# A nanobody against a DUF4174 protein

The target was a DUF4174 domain-containing protein from Flavobacteriaceae.

Target sequence: MKLLVAIAAFLMTYTISSQDLATFKWQKRLVVLVSSNWESEPVQEQLNLFDLNKKEIEERELLLIKLSPLSKELKNYGIDKSFKGVLLIGKDGELKSRYNMVVQPSTLFELVDNMPMRQAEIRNRH

Starting nanobody, numbered sequentially along the chain: QVQLVESGGSLVQPGGSLRLSCAASGRTVSDLSMGWFRQAPGKEREFVAAISSPLGITNYADSAKGRFTLSRDNTKNTVYLQMNSLKPDDTAVYYCAADPAYIELTGAELFAYWGQGTQVTVSS

Folding the sequences together gives this model.
């Protein structure tokens, strides 16, 4: 009867593998953790604080990003290779603040909540 | 806390196909960057494929491109690796890895959570 060679047809889509943080512009605010040692106590404490505040992070459309200090993405913000800590990047793609670890999530929330775009978002809620 | 359980590893003939599964618990797979790594005896662990949260952007190692396909099933909270045209060089323990952050790099050190692994053997 029939011989059928079923080759899984790959959908003709242009898959763009993007490592570029500019992809998130106008979609997300970014909380960028920069470290060369992810097992260190300050980094782990910082990650735990963000996990405990996941709801508040999601409410503000904050996206957690992990980068090495050597990441080429950091040059776009004027961050040198010696920096380790936390960066806050607005929806406009601009660096708003930087911190040494450990920063309280509430500190980030206060800065975000004072941004004009955030205040407009709050006004437009149901 | 995220827990990962791989399954689907087995013995297959060269040219065969296999689908690996990684079931996640503790977090929704759509909120996780997830990937597959493999390690053959006497070799370093190597990247195979990953899908990044939240945009679902995929990345494949050169050895996997065109043969392996990563997918997510949010209703089963599971990530799959479909492996086609398998070669003896694909023989390894395959590990599922996950992280709640967006991960730009394919390095194993960025992933916080790991499964125990599932053995894939490609032999005639």
């Amino acid at each position: 009867m029939k011989l059928l060679v079923a080759i899984a047809a790959f959908l003709m889509t242009y898959t763009i593998s993007s490592q570029d943080l500019a992809t998130f512009k106008w979609q997300k605010r970014l909380v960028v953790l920069v470290s060369s040692n992810w097992e260190s106590e300050p980094v782990q404490e910082q990650l735990n604080l963000f996990d405990l505040n996941k709801k508040e992070i999601e409410e503000r459309e904050l996206l957690l990003i992990k980068l090495s200090p050597l990441s080429k993405e950091l040059k776009n913000y004027g961050i040198d290779k010696s920096f380790k800590g936390v960066l806050l990047i607005g929806k406009d793609g601009e660096l708003k603040s930087r911190y040494n670890m450990v920063v309280q999530p509430s500190t980030l929330f206060e800065l975000v909540d004072n941004m004009p775009m955030r205040q407009a978002e709050i006004r437009n809620r149901h | 806390q995220v827990q990962l359980v791989e399954s689907g590893g087995s013995l297959v003939q060269p040219g065969g196909s296999l689908r690996l599964s990684c079931a996640a618990s503790g977090r929704t797979v759509s909120d996780l960057s997830m990937g597959w790594f493999r390690q053959a005896p006497g070799k370093e662990r190597e990247f195979v494929a990953a899908i990044s949260s939240p945009l679902g952007i995929t990345n494949y190692a050169d050895s996997a491109k065109g043969r392996f396909t990563l997918s997510r099933d949010n209703t089963k909270n599971t990530v799959y690796l479909q492996m086609n045209s398998l070669k003896p060089d694909d023989t390894a323990v395959y590990y599922c890895a996950a992280d709640p952050a967006y991960i730009e790099l394919t390095g194993a050190e960025l992933f916080a959570y790991w499964g125990q692994g599932t053995q894939v053997t490609v032999s005639s």

Every structure here was modelled, and every gain, loss or lack of effect was estimated by computation rather than measured.

## The CDR2 and CDR3 loops

The first mutant changed the binder's leucine 55 to isoleucine in CDR2 and alanine 101 to proline in CDR3, and was predicted to bind more weakly. Neither it nor the starting design had a reliable binding mode, so contacts could not explain the difference.

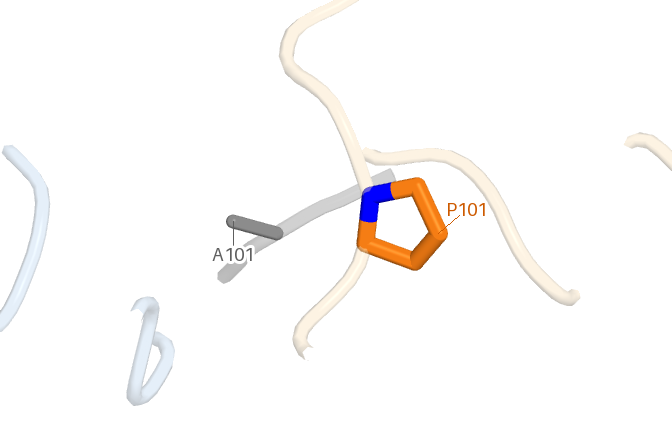
Alanine 101 to proline, with the old binder overlaid on the new pose and no target residue near enough to draw (close-ups show old side chains gray, new ones orange and target residues blue). The close-ups each come from a single predicted structure, whose polar contacts are dashed; the discussion ignores those that don't recur across predictions.

Swapping proline 54 to isoleucine, threonine 58 to leucine and leucine 105 to alanine was predicted to be tolerated, with little change. The binder's placement stayed uncertain, and the swaps were not kept.

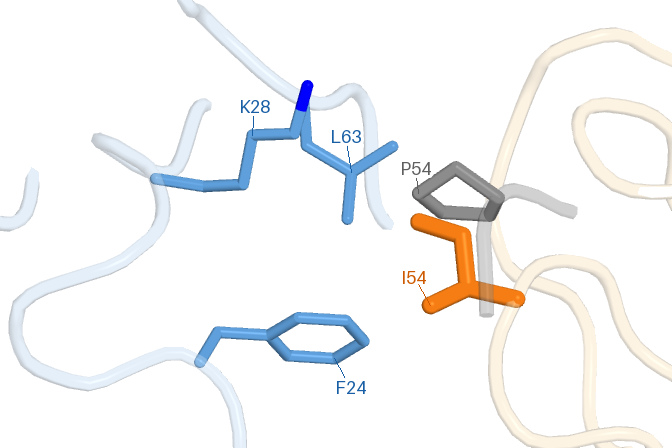
Proline 54 to isoleucine, with target Phe24, Lys28 and Leu63.

With tyrosine 102 to alanine and glutamate 104 to histidine, predicted binding was about the same. Again no dependable pose emerged, and the starting design remained the best so far.

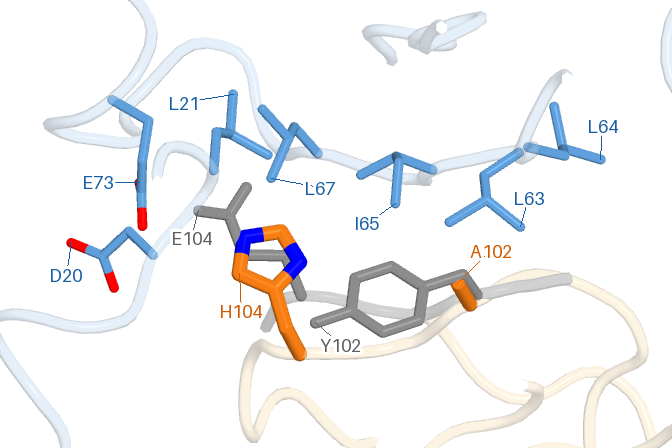
Tyrosine 102 to alanine and glutamate 104 to histidine, with the old binder overlaid on the new pose, near target Leu21, Leu63, Leu64 and Ile65.

The mutant with proline 54 to valine and alanine 101 to leucine was far superior by the score. A defined complex appeared, with Val54 against the target's helical Phe24 and Leu101 against its strand residues Leu64 and Lys66. Burial of nonpolar surface probably helped, although the two contributions could not be separated. Both swaps were carried forward.

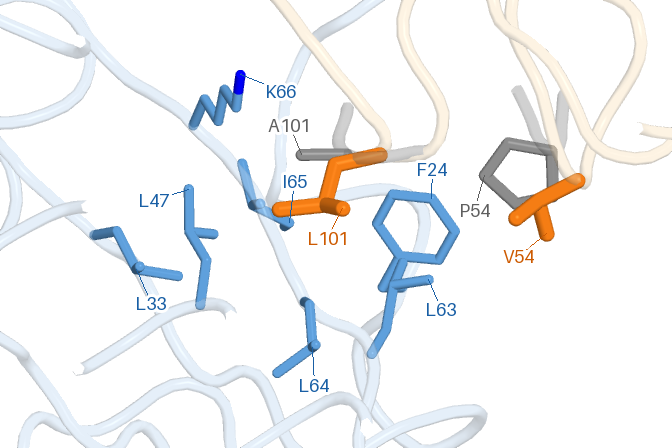
Proline 54 to valine and alanine 101 to leucine, with target Phe24, Leu47, Leu64 and Lys66.

## CDR3 and the target's strand

Changing tyrosine 102 to arginine, leucine 105 to arginine and alanine 112 to asparagine was predicted to be severely damaging. In the best design so far, Tyr102 had rested on target Leu21, Phe24 and Ile65, while its backbone hydrogen-bonded to those of Leu64 and Lys66. Leu105 had held target Gln19 through packing and a backbone hydrogen bond, and Ala112 had grazed Lys66. The mutant lost any reliable pose, perhaps partly because a charge suited the nonpolar surroundings of position 102 poorly.

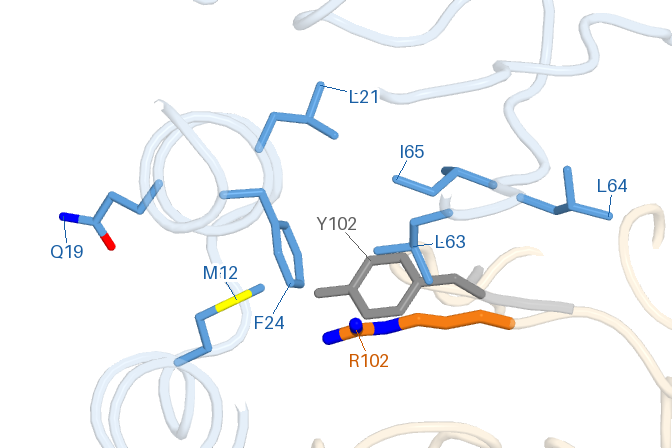
Tyrosine 102 to arginine, with target Leu21, Phe24, Leu63 and Ile65.

After threonine 106 to serine and leucine 110 to phenylalanine, predicted binding was stronger. Leu110 had touched only target Trp38, whereas Phe110 also reached Lys66, Leu67 and Ser68 and made a backbone hydrogen bond to Lys66. The broad ring plausibly outweighed two losses: position 106 left target Ile16, and Leu105 lost its hydrogen bond to Gln19. This became the best design so far.

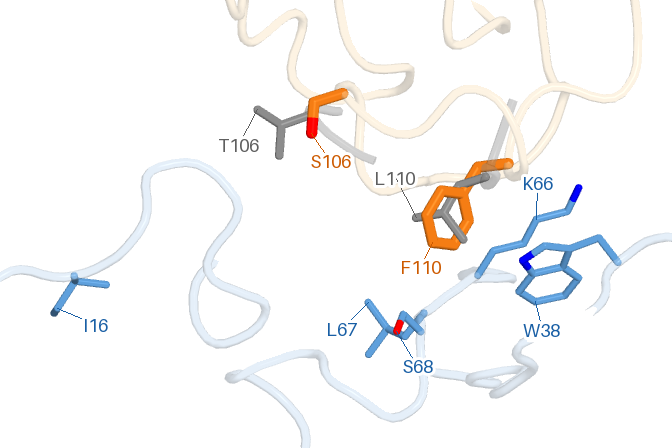
Threonine 106 to serine and leucine 110 to phenylalanine, with target Ile16, Trp38, Lys66, Leu67 and Ser68.

A mutant combining valine 29 to isoleucine in CDR1, serine 106 to threonine and phenylalanine 110 to aspartate was predicted to bind far more weakly. It could no longer be placed reliably. Val29 and Ser106 had made no lasting contacts, so the likeliest cause was replacing the ring beside target Trp38 with a short, charged group.

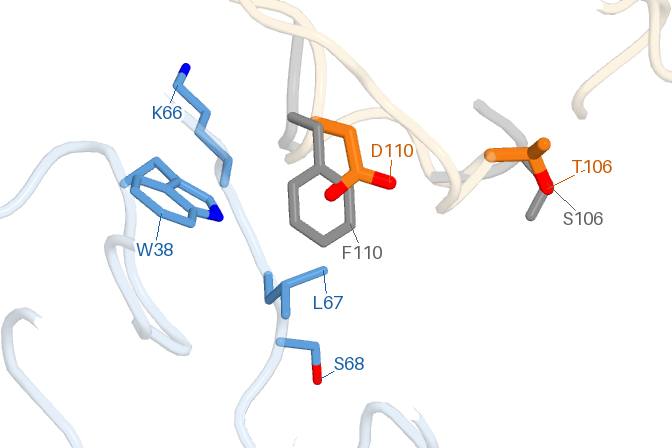
Serine 106 to threonine and phenylalanine 110 to aspartate, with the mutant overlaid on the earlier pose, near target Trp38, Lys66, Leu67 and Ser68.

## CDR2 and the target's helix

Leucine 55 to serine, leucine 105 to phenylalanine and glutamate 109 to glutamine gave a mutant far inferior by the score. Position 55 lost its packing on target Phe24 and position 105 its packing on Gln19, while Gln109 lay against Trp38 as glutamate had. Either lost contact could have contributed.

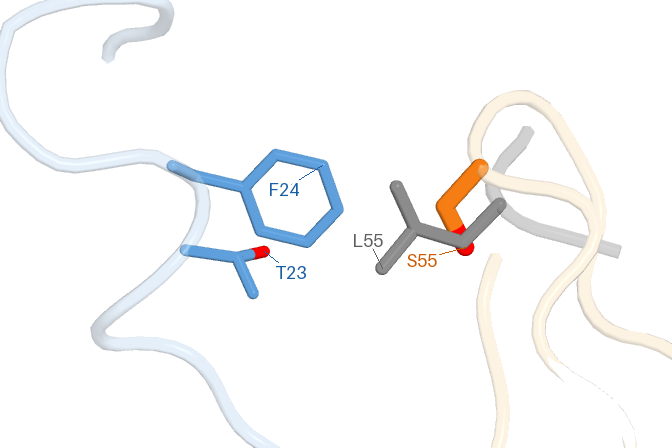
Leucine 55 to serine, with target Thr23 and Phe24.

The combination of leucine 55 to arginine, glycine 107 to leucine and alanine 112 to serine was predicted to be advantageous. Arg55 kept the packing on target Phe24 and added hydrogen bonds to Thr23, including its backbone. Arginine can do both because its polar tip sits on a long hydrocarbon stem. Ser112 gained a hydrogen bond to target Lys66, while position 107 still made no lasting contact. All three swaps were retained.

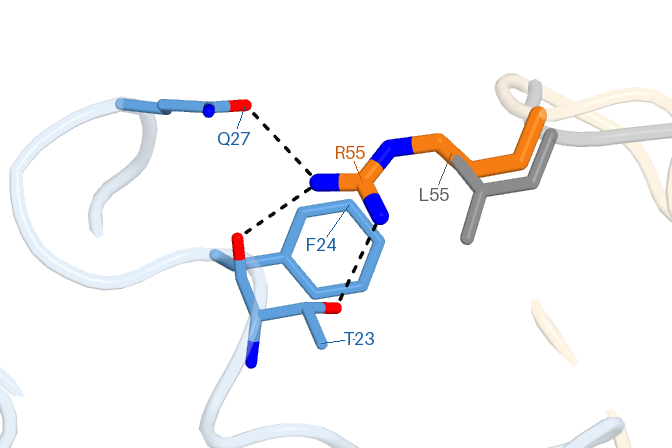
Leucine 55 to arginine, with target Thr23, Phe24 and Gln27.

Swapping isoleucine 57 to threonine and phenylalanine 111 to tyrosine produced a mutant predicted to bind more tightly. Neither position consistently touched the target before or after, so their contacts left the gain unexplained. This became the best design so far, and its Arg55 also hydrogen-bonded to target Gln27.

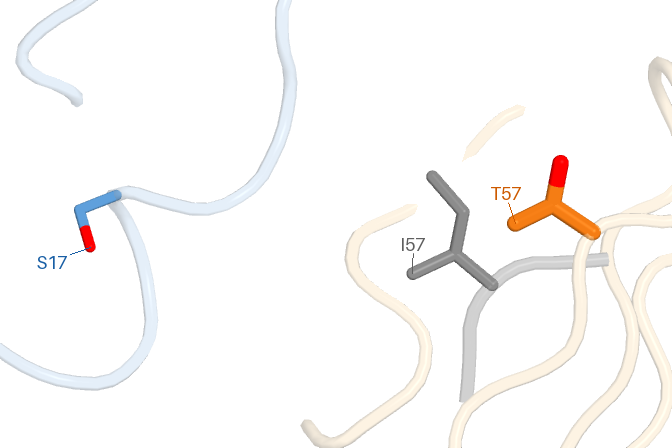
Isoleucine 57 to threonine, with target Ser17.

Predicted binding was weaker with valine 54 to isoleucine and arginine 55 to leucine. Leu55 still lay on target Phe24 but could not supply the hydrogen bonds to Thr23 and Gln27. Position 54 also shifted from Phe24 to Leu63, so arginine's removal may not have been the only cost.

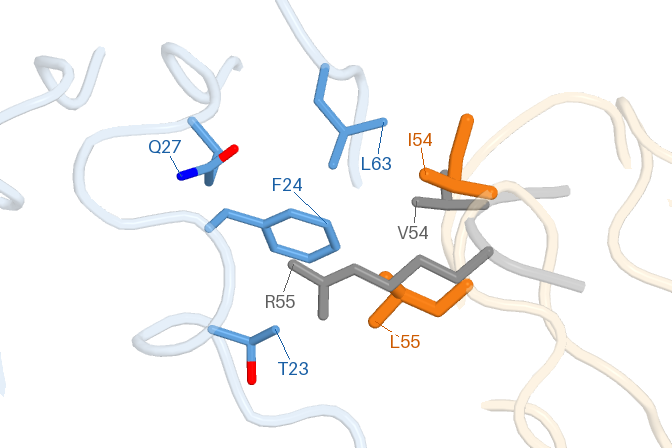
Valine 54 to isoleucine and arginine 55 to leucine, with target Thr23, Phe24, Gln27 and Leu63.

## Side chains across both loops

Tyrosine 102 to leucine with glutamate 104 to methionine was predicted to be highly damaging. Leu102 preserved the backbone bonds to the target's strand and the packing on Phe24 and Ile65, but lost Gln19 and Leu63. Met104 gave up glutamate's hydrogen bond to target Ser18 for glancing contacts. In CDR2, Val54 left Phe24 and Arg55 lost its bond to Gln27. Backbone pairing alone was apparently not enough.

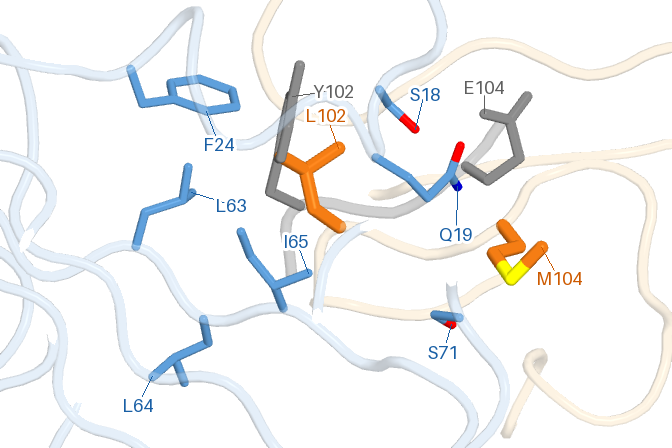
Tyrosine 102 to leucine and glutamate 104 to methionine, with target Ser18, Gln19, Phe24, Leu63 and Ile65.

The mutant carrying arginine 55 to serine and phenylalanine 110 to glutamate was inferior by the score. Ser55, probably too short, lost all of arginine's contacts. Glu110 retained the packing on target Trp38 and Lys66 and the backbone bond to Lys66, but no longer covered Leu67 and Ser68.

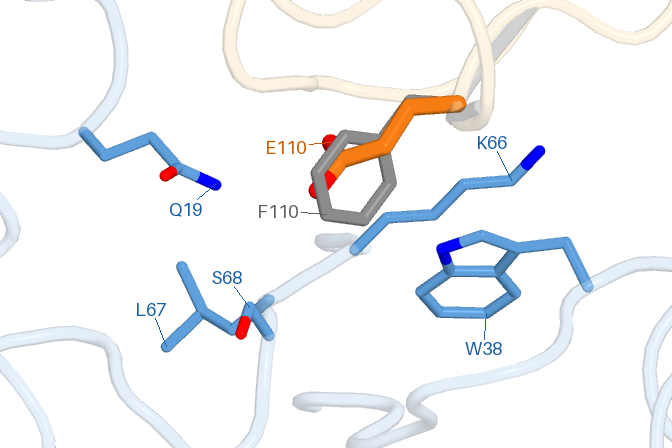
Phenylalanine 110 to glutamate, with the old binder overlaid on the new pose, near target Trp38, Lys66, Leu67 and Ser68.

Valine 54 to isoleucine, now paired with arginine 55 to tyrosine, also left predicted binding weaker. Both new residues touched target Phe24, and Ile54 reached Leu63 too, but Tyr55 made no hydrogen bonds to Thr23 or Gln27. Nonpolar contact seemed a poor substitute for those bonds.

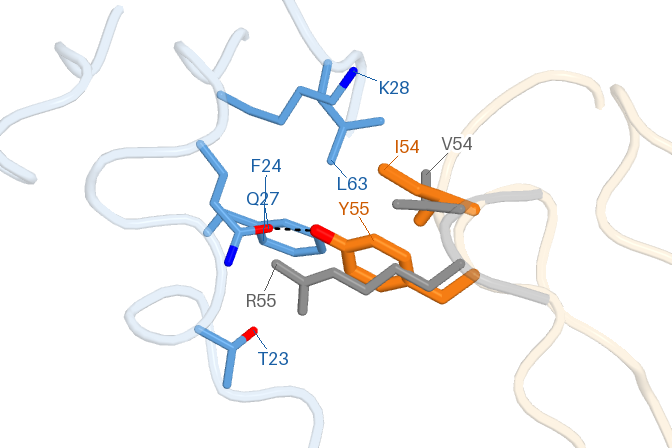
Valine 54 to isoleucine and arginine 55 to tyrosine, with target Thr23, Phe24, Gln27 and Leu63.

With arginine 55 to glutamine and isoleucine 103 to asparagine, the binder was predicted to bind much more weakly. Gln55 kept target Phe24 and a hydrogen bond to Thr23, but lost the bonds to the Thr23 backbone and Gln27. Asn103 only brushed target Lys66, where isoleucine had packed, and Val54 left Phe24. New contacts from Asp99 to target Lys66, and from Glu104 to Leu67 and Ser71, evidently did not compensate.

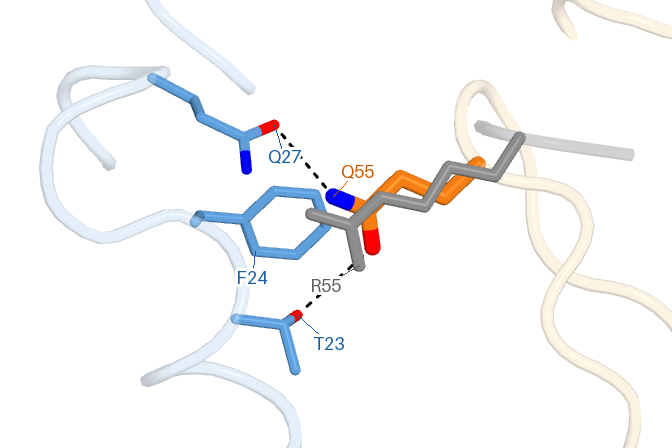
Arginine 55 to glutamine, with target Thr23, Phe24 and Gln27.

Isoleucine 103 to aspartate together with glutamate 104 to valine proved far inferior by the score. The reliable pose vanished, and with it Ile103's packing on target Lys66 and Glu104's bond to Ser18. Position 103 may have needed nonpolar contact with the lysine more than an opposite charge, though neither swap was tested alone.

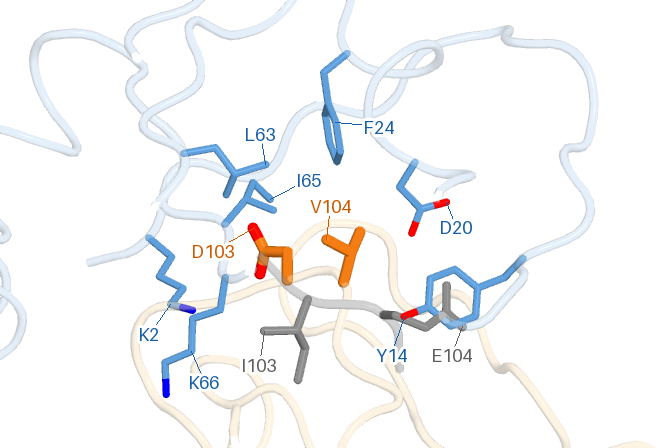
Isoleucine 103 to aspartate and glutamate 104 to valine, with target Phe24, Leu63, Ile65 and Lys66.

Changing leucine 101 to serine and phenylalanine 110 to glutamine made predicted binding far weaker. Ser101 still touched target Leu64 and Lys66 but fell short of Leu47. Gln110, like glutamate, kept Trp38 and Lys66 but lost Leu67 and Ser68. Arg55 lost its bond to Gln27, while Glu104 and Glu109 gained packing on target Leu67 and Trp38, respectively. Reduced nonpolar coverage was a plausible cause.

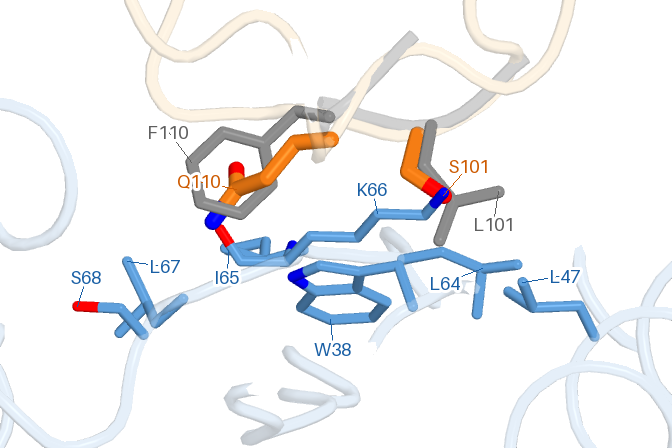
Leucine 101 to serine and phenylalanine 110 to glutamine, with target Trp38, Leu47, Leu64, Lys66, Leu67 and Ser68.

## The assembled interface

The best design overall carried Val54, Arg55, Thr57, Leu101, Ser106, Leu107, Phe110, Tyr111 and Ser112. It was far superior to the start by the score, and its interface was modelled with confidence.

Final sequence: QVQLVESGGSLVQPGGSLRLSCAASGRTVSDLSMGWFRQAPGKEREFVAAISSVRGTTNYADSAKGRFTLSRDNTKNTVYLQMNSLKPDDTAVYYCAADPLYIELSLAEFYSYWGQGTQVTVSS

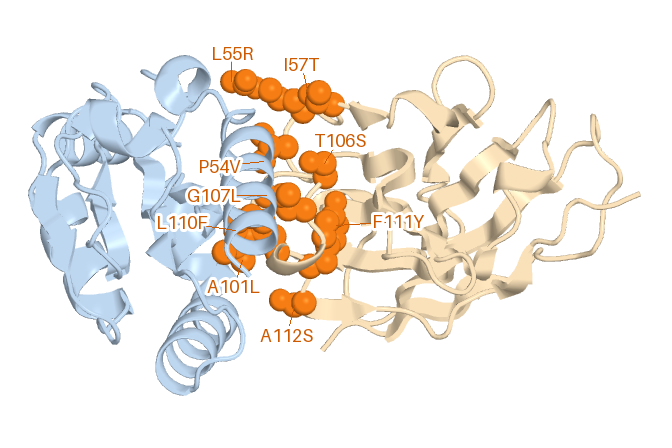
The whole final complex, with the target pale blue, the binder pale orange and side chains that differ from the start as orange spheres.

The predictions favored a CDR3 paired with the target's strand at Leu64 and Lys66 through the backbone of Tyr102, flanked by large nonpolar or aromatic side chains. Leu101 reached target Leu47, Tyr102 covered Phe24, Leu63 and Ile65, Ile103 lay on Lys66, and Phe110 spanned Trp38, Leu67 and Ser68. In CDR2, they favored valine at 54 against target Phe24 and arginine at 55, which combined packing with hydrogen bonds to Thr23 and Gln27.

Polar partners completed the model: binder Asp99 formed a salt bridge and Ser112 a hydrogen bond with target Lys66, and Glu104 bonded to Ser18. Binder Arg27 paired with target Asp51, though close to the like charge of Lys54.

Because swaps came in groups, individual roles remained inferences. Once a pose had formed, the predictions disfavored mutants that put small or polar residues at 101, 103 or 110, replaced the ring at 102, or removed the hydrogen bonds made at 55 and 104.